Researcher: The target is large ribosomal subunit protein uL22 from the Microgenomates group: MEIIAKSTFIRPTPRKLRLVADQIRGLGVAQAEAILKNLNKQGAKPLLMVLKQGIGNAVNNFKLNKDNLRIKQLEIGEGPRMKRTRFVSRGRVHQIQKRLSHIKMVLEEGEKNGTKS

The starting antibody Fv, with its heavy chain (HC) and light chain (LC) each numbered sequentially, is: VH: QVQLVQSGAEVKKPGASVKVSCRASGYNFEYYPISWVRQAPGQGLEWMGWIEPFLDESDYSQKLQGRVTMTTDTSTNTVYMELRTLQSDDTAVYYCARSNHYIQEVTGYYPESVWGQGTTVTVSS VL: DVVMTQSPLSLPVTLGQPASISCRSSQSVVDDFGYSELNWFQQGPGQSPRRLIYKVSNRDSGVPDRFSGSGSGTDFTLKISRVEAEDVGVYYCMQRYLTLSTFGGGTKVEIK

Folding the sequences together gives this model.
Amino acid sequence: MEIIAKSTFIRPTPRKLRLVADQIRGLGVAQAEAILKNLNKQGAKPLLMVLKQGIGNAVNNFKLNKDNLRIKQLEIGEGPRMKRTRFVSRGRVHQIQKRLSHIKMVLEEGEKNGTKS
Amino acid sequence: QVQLVQSGAEVKKPGASVKVSCRASGYNFEYYPISWVRQAPGQGLEWMGWIEPFLDESDYSQKLQGRVTMTTDTSTNTVYMELRTLQSDDTAVYYCARSNHYIQEVTGYYPESVWGQGTTVTVSS
Amino acid sequence: DVVMTQSPLSLPVTLGQPASISCRSSQSVVDDFGYSELNWFQQGPGQSPRRLIYKVSNRDSGVPDRFSGSGSGTDFTLKISRVEAEDVGVYYCMQRYLTLSTFGGGTKVEIK
């Protein structure tokens, strides 16, 4: 069974998100969650949020076992650019362009890893 | 149960500021952004902006940019919306609403729509 | 900013008859996955708004089958197959694109 979680128009750039995504792709959700919680990178928080929402749906709505969930697919898409007004040092203001991102995460309940025999 | 409870009505003079609170309960506060929407008497809904508590990020409508600030207090699960330099056309009912910005699609789940009860702000000389 | 234009502004309807509300965006609001974050809200007199339809065509929990949404690109429609007395109120479309949202001007549905 696959659980899909998506988010669009996320602030960190695709490059920043992909760097973090590469560290958790394919992992079990507990390990991925631990990595993201302890990672001091801009991309860690948005990915953790999407992961937590996917886990919550899997466990609470579909009654799946968190310990058997893993990240089957994790894609970071490029979104459009958004112009922002930014305050810089010395009270100056100027426009910048910020690339937005999209996150698609697919969680899968794997084969049971801990047969009790 | 999921609830958003707003602070009470306010009467202000032009040029003043107002700060409206929105306290969330019954769900994990940091998982969902809060949007602010206002409605002037006899008028439609106007989106003001939103704040994301987990990332501490916000965006405001172009019309209100520079006059509005949204903040969170995660210890009390409360969002604040401050509107400065009030004018008479800022008279409105102000709503907070739970947003689903970060959950665009989750298999078999889409976050329930939750709105506060509204806060009337009257700006008169 | 994306501008949302609703029509009609006022929609008197006979009980049991269908109603149709149009919403048009000033530019495409399609994300990289091919979806539009286009929602429909209903507001009864003296009440907070409530969402009826999310992502163009998906009904929220507890919303009757008589409500349906459709559309793509820039043109979106909310339909009520058989209007009931409880459907009186103002209906709004809302889009979200580039972290910003905008509402349409609203459509007042009333029983004639």

Modeller: Every structure and outcome here is a computed prediction, not an experimental measurement.

Researcher: What do HC F54Y in CDR-H2 and HC Y102F in CDR-H3 do?

Modeller: The starting antibody has no reliable pose, so the old contacts are unknown. The pair is predicted to be beneficial and becomes the incumbent, our best design so far. HC Y54 lies against target helix residues K45, L48 and M49, while HC F102 packs on target I10 and hydrogen-bonds through its backbone to S7. Both rings find greasy surfaces, but neither can take sole credit.

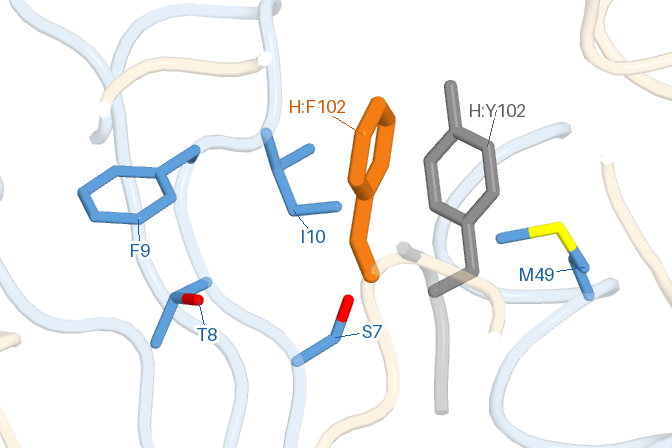
HC Y102F near target S7, F9 and I10, with the old side chain gray, the new one orange and target residues blue. Here and below, any dashes link polar atoms that lie close in one sampled model; only those that persist from model to model count as bonds in the text.

Researcher: What about HC D59Y with HC I103Q?

Modeller: HC D59, in CDR-H2, forms salt bridges with target R11 and R84, and HC I103 rests against target V50 and Q53. This design is far less likely to bind, by the model, and is dropped. No dependable pose remains. Losing a charge partner and a hydrophobic contact together may be the cause.

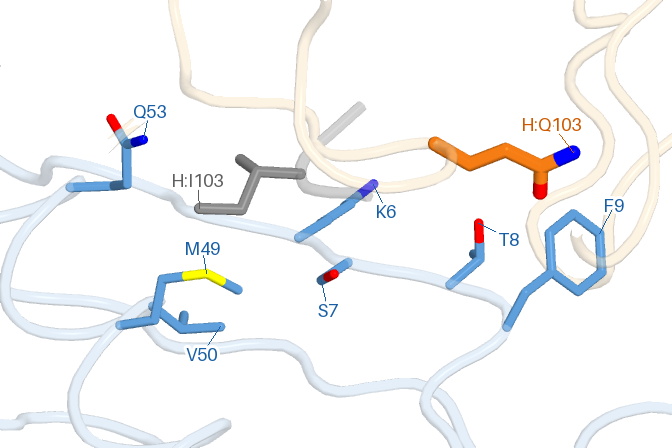
HC I103Q overlaid on the incumbent's pose, near target S7, V50 and Q53.

Researcher: LC L98 in CDR-L3 packs against target F9, P80 and L100. What happens with L98G?

Modeller: The modelled interaction gets stronger, so this is the new incumbent. Glycine only grazes target F9, M82 and L100. HC E57 also loses its salt bridge to target R11, and LC D31 its contact with T8. Lost contacts don't explain a gain, but perhaps glycine relieves crowding or lets the loop bend differently.

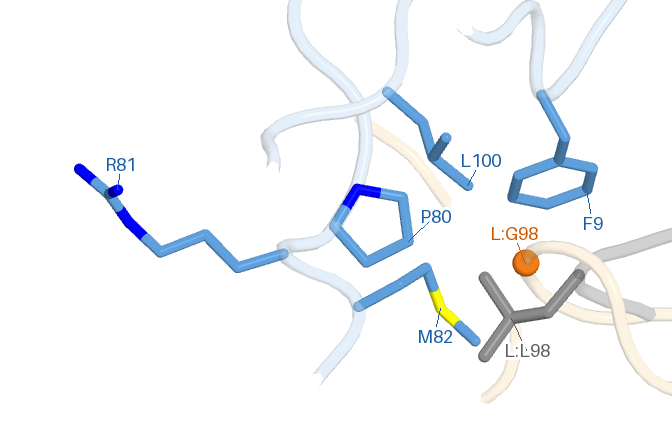
LC L98G beside target F9, P80, M82 and L100.

Researcher: And LC D32P, in CDR-L1?

Modeller: The aspartate just brushes target E78 and H102. The mutation is predicted to be neutral, and the incumbent stands. Proline settles against H102, apparently too peripheral a contact to matter.

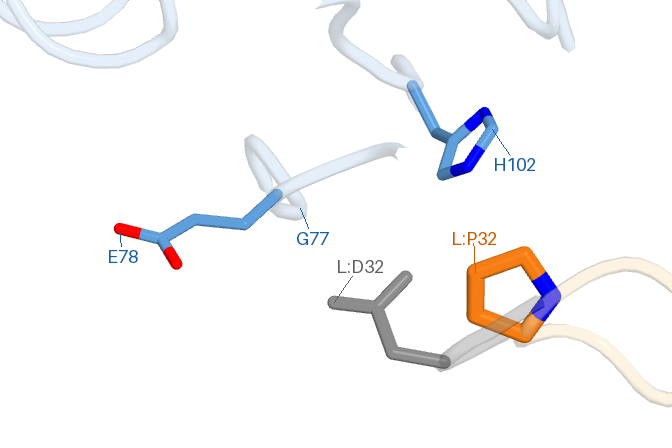
LC D32P near target G77, E78 and H102.

Researcher: HC E57 in CDR-H2 lies against target R11. How does E57Q fare?

Modeller: The modelled interaction is essentially unchanged, so E57 stays. Glutamine makes the same contact, suggesting that the charge is dispensable in this pose.

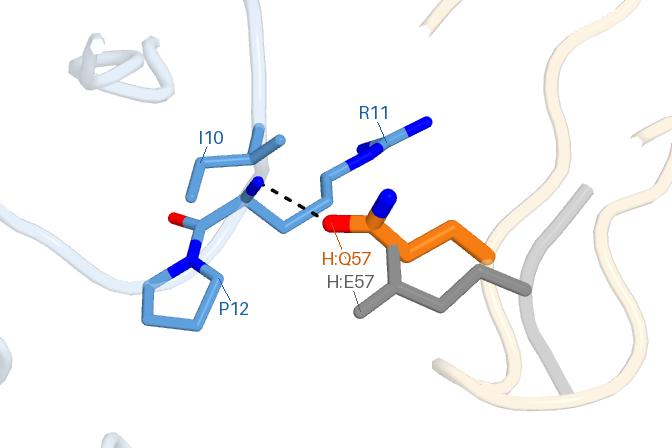
HC E57Q beside target I10, R11 and P12.

Researcher: What comes of HC Y31F in CDR-H1 with HC Q104L in CDR-H3?

Modeller: HC Y31 skims target M49, K52 and Q53, and HC Q104 skims K6 and S7. Together the mutations are predicted to be beneficial, and both carry forward. HC F31 now packs firmly on those same helix residues, and HC L104 on target S7, M49 and Q53. HC Y54 gains a backbone hydrogen bond to target K45. Less polar side chains probably suit the surface around M49, though their contributions can't be separated.

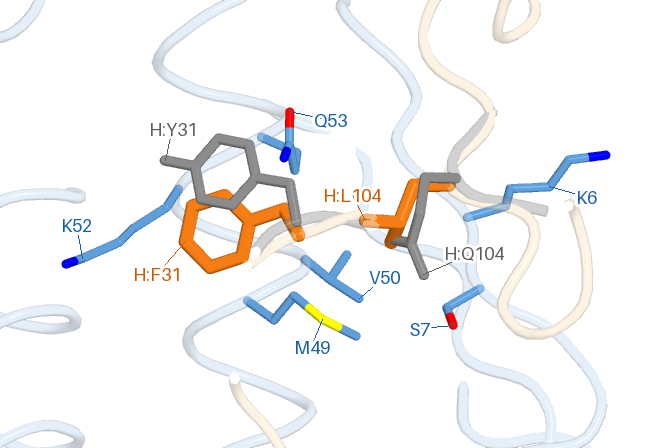
HC Q104L and HC Y31F around target S7, M49, K52 and Q53.

Researcher: How about HC Y54Q with LC F33N?

Modeller: HC Y54 has that hydrogen bond and packs on target K45 and M49, while LC F33, in CDR-L1, has no stable contact. The modelled interaction gets weaker, and neither mutation is kept. LC N33 hydrogen-bonds to the backbone of target E78, but HC Q54 hardly reaches K45, M49 and K52. Losing the ring's broad contact plausibly outweighs the new bond.

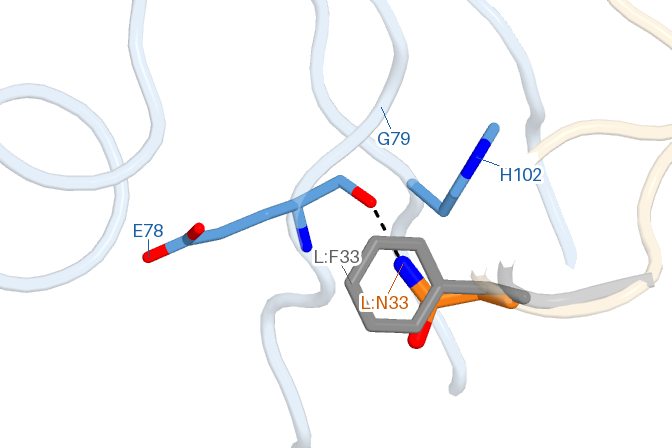
LC F33N near target E78, G79 and H102.

Researcher: LC S36 in CDR-L1 makes no lasting target contact. Does S36T change anything?

Modeller: By the model, it is about as likely to bind, and serine stays. Threonine doesn't engage the target either, so its extra methyl presumably has little to do.

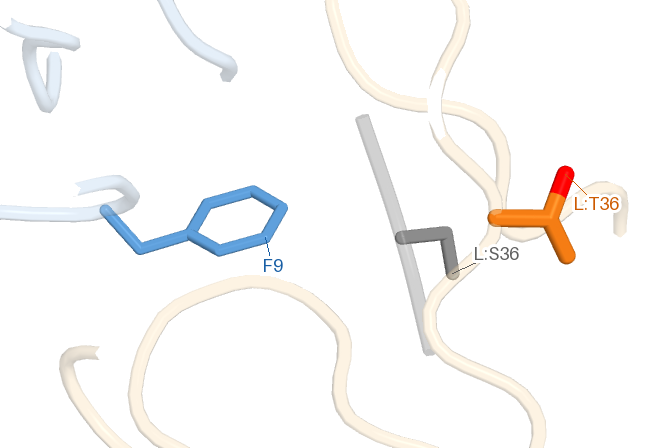
LC S36T with target F9.

Researcher: What about LC D31S in CDR-L1 plus LC R96I in CDR-L3?

Modeller: Both original residues pack on target F9, and LC R96 also hydrogen-bonds to T8. The combination is predicted to be deleterious and is set aside. LC S31 loses contact, and LC I96 keeps F9 but cannot make the hydrogen bond. LC Y97 picks up target M82, which seemingly doesn't compensate. Either mutation could be responsible.

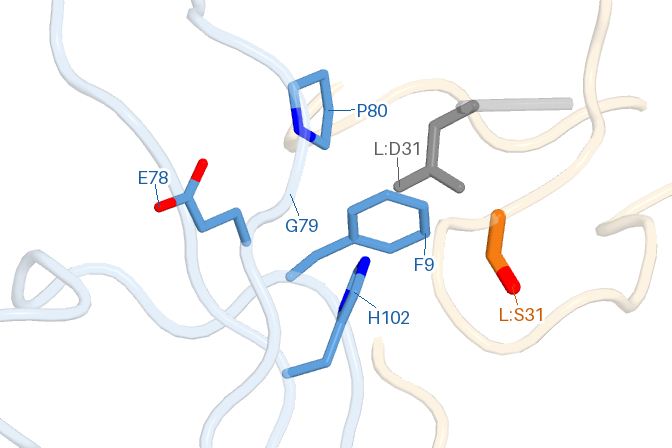
LC D31S near target F9, P80 and H102.

Researcher: Suppose HC F31Y and LC G98L restore those starting residues?

Modeller: HC F31 sits on target M49, K52 and Q53, while LC G98 lightly touches F9, M82 and L100. The modelled interaction gets much weaker, so the incumbent holds. There is no trustworthy pose. The direction agrees with earlier designs, but the contacts don't explain the size, since the first design held a pose with both residues.

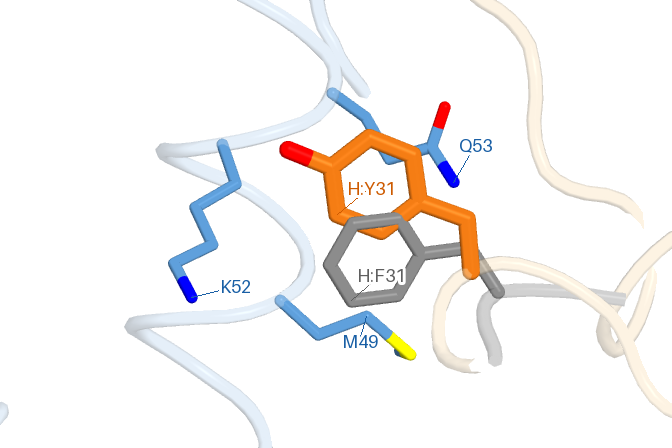
HC F31Y beside target M49, K52 and Q53.

Researcher: And LC Y97F with LC G98Y?

Modeller: LC Y97 packs on target F9 and P80, next to the glycine's glancing contacts. This design is much less likely to bind, by the model, and is discarded. LC Y98 covers target F9, P80 and M82, but LC F97 disengages and LC T99 loses target L100. Bulk at 98 may displace its neighbours, consistent with glycine outperforming leucine, although the missing hydroxyl at 97 could also matter.

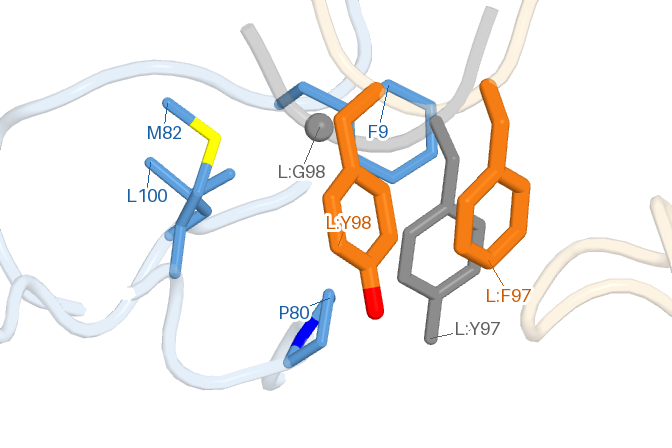
LC G98Y and LC Y97F around target F9, P80, M82 and L100.

Researcher: What does HC D59Y do alone, given the aspartate's salt bridges to target R11 and R84?

Modeller: It is predicted to be deleterious, so aspartate remains. Tyrosine hydrogen-bonds to R11 and packs on R11 and M82, while LC L100 loses target M82. A neutral ring apparently cannot replace a carboxylate beside these arginines.

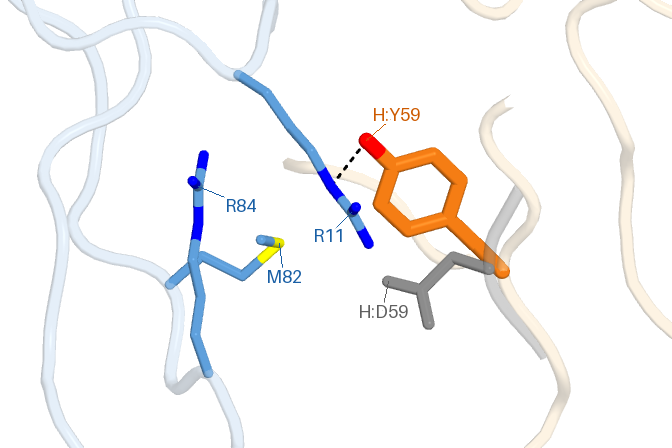
HC D59Y among target R11, M82 and R84.

Researcher: How do HC T107W and LC S36I compare with the incumbent?

Modeller: LC S36 has no steady partner. HC T107, in CDR-H3, packs on target I3 and F62, hydrogen-bonds to the I4 backbone through both its backbone and side chain, and bonds to N57 through its backbone. The modelled interaction gets weaker, and we keep the incumbent. HC W107 touches target M1 and F62 but loses those bonds, although HC L104 gains target N57. LC I36 stays out of contact, so disrupted strand pairing at 107 is the likelier cause.

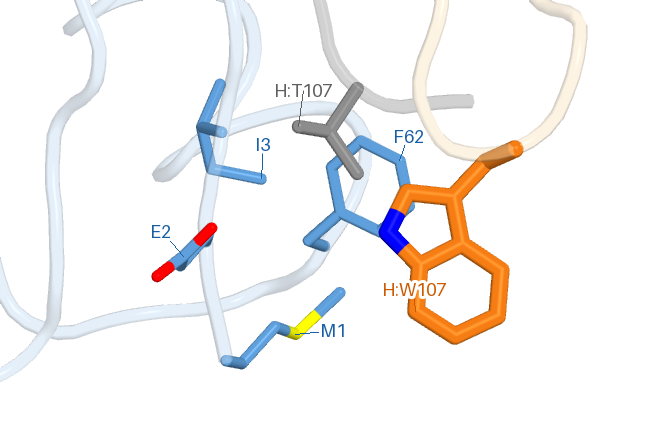
HC T107W near target M1, I3 and F62, with the old binder overlaid on the new pose.

Researcher: What about HC E52H in CDR-H2 with HC L104V?

Modeller: HC E52 only grazes target M49, and HC L104 packs on S7, M49 and Q53. The design is more likely to bind, by the model, and becomes the incumbent. HC H52 still only grazes M49. HC V104 contacts target M49, V50 and Q53, and HC I103 gains a backbone hydrogen bond to target S7. Compact valine may let the loop sit closer to the strand, but histidine could also contribute.

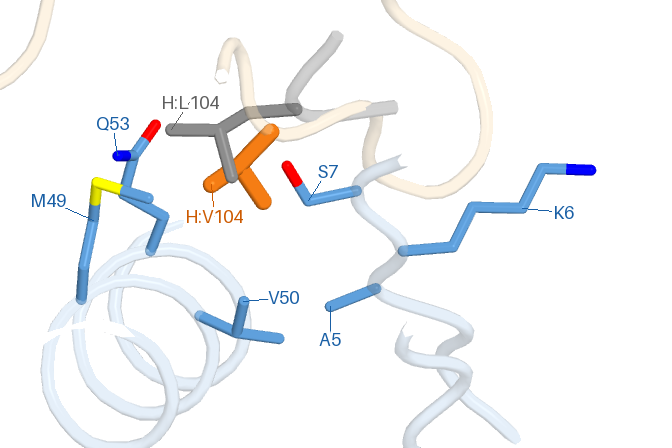
HC L104V among target S7, M49, V50 and Q53.

Researcher: Which design is best overall?

Modeller: That one, carrying HC Y31F, E52H, F54Y, Y102F and Q104V plus LC L98G. It has a confident pose and is predicted to be far more likely to bind than the start: VH: QVQLVQSGAEVKKPGASVKVSCRASGYNFEFYPISWVRQAPGQGLEWMGWIHPYLDESDYSQKLQGRVTMTTDTSTNTVYMELRTLQSDDTAVYYCARSNHFIVEVTGYYPESVWGQGTTVTVSS VL: DVVMTQSPLSLPVTLGQPASISCRSSQSVVDDFGYSELNWFQQGPGQSPRRLIYKVSNRDSGVPDRFSGSGSGTDFTLKISRVEAEDVGVYYCMQRYGTLSTFGGGTKVEIK

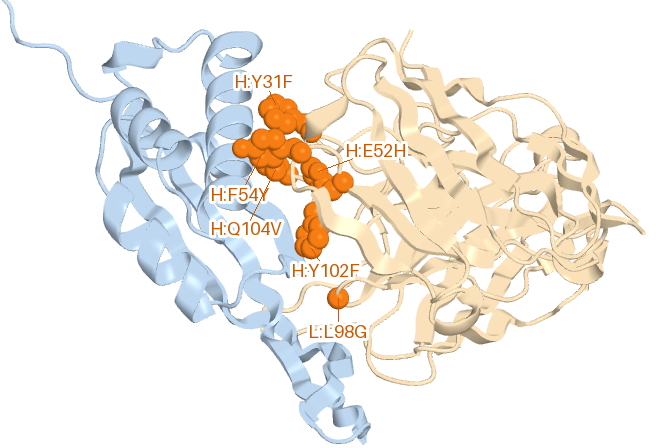
The final complex, with the target pale blue, the binder pale orange and side chains differing from the start as orange spheres.

Researcher: What does this target want from a binder?

Modeller: The predictions favor a CDR-H3 running along the target's first strand, with backbone hydrogen bonds from HC I103, E105 and T107 to target S7, K6 and I4. On the helix around target M49, they favor aromatics at HC 31 and 54 and a compact hydrophobic residue at HC 104. Target R11 is best met by an acid at HC 59, while the charge at HC 57 seems optional. Target F9 is surrounded by HC F102 and LC D31, R96 and Y97, with glycine preferred at LC 98.

They disfavor bulk at LC 98 and loss of the HC 59 charge. Tryptophan at HC 107 and glutamine at HC 54 or 103 also look risky, though each appears only alongside another mutation.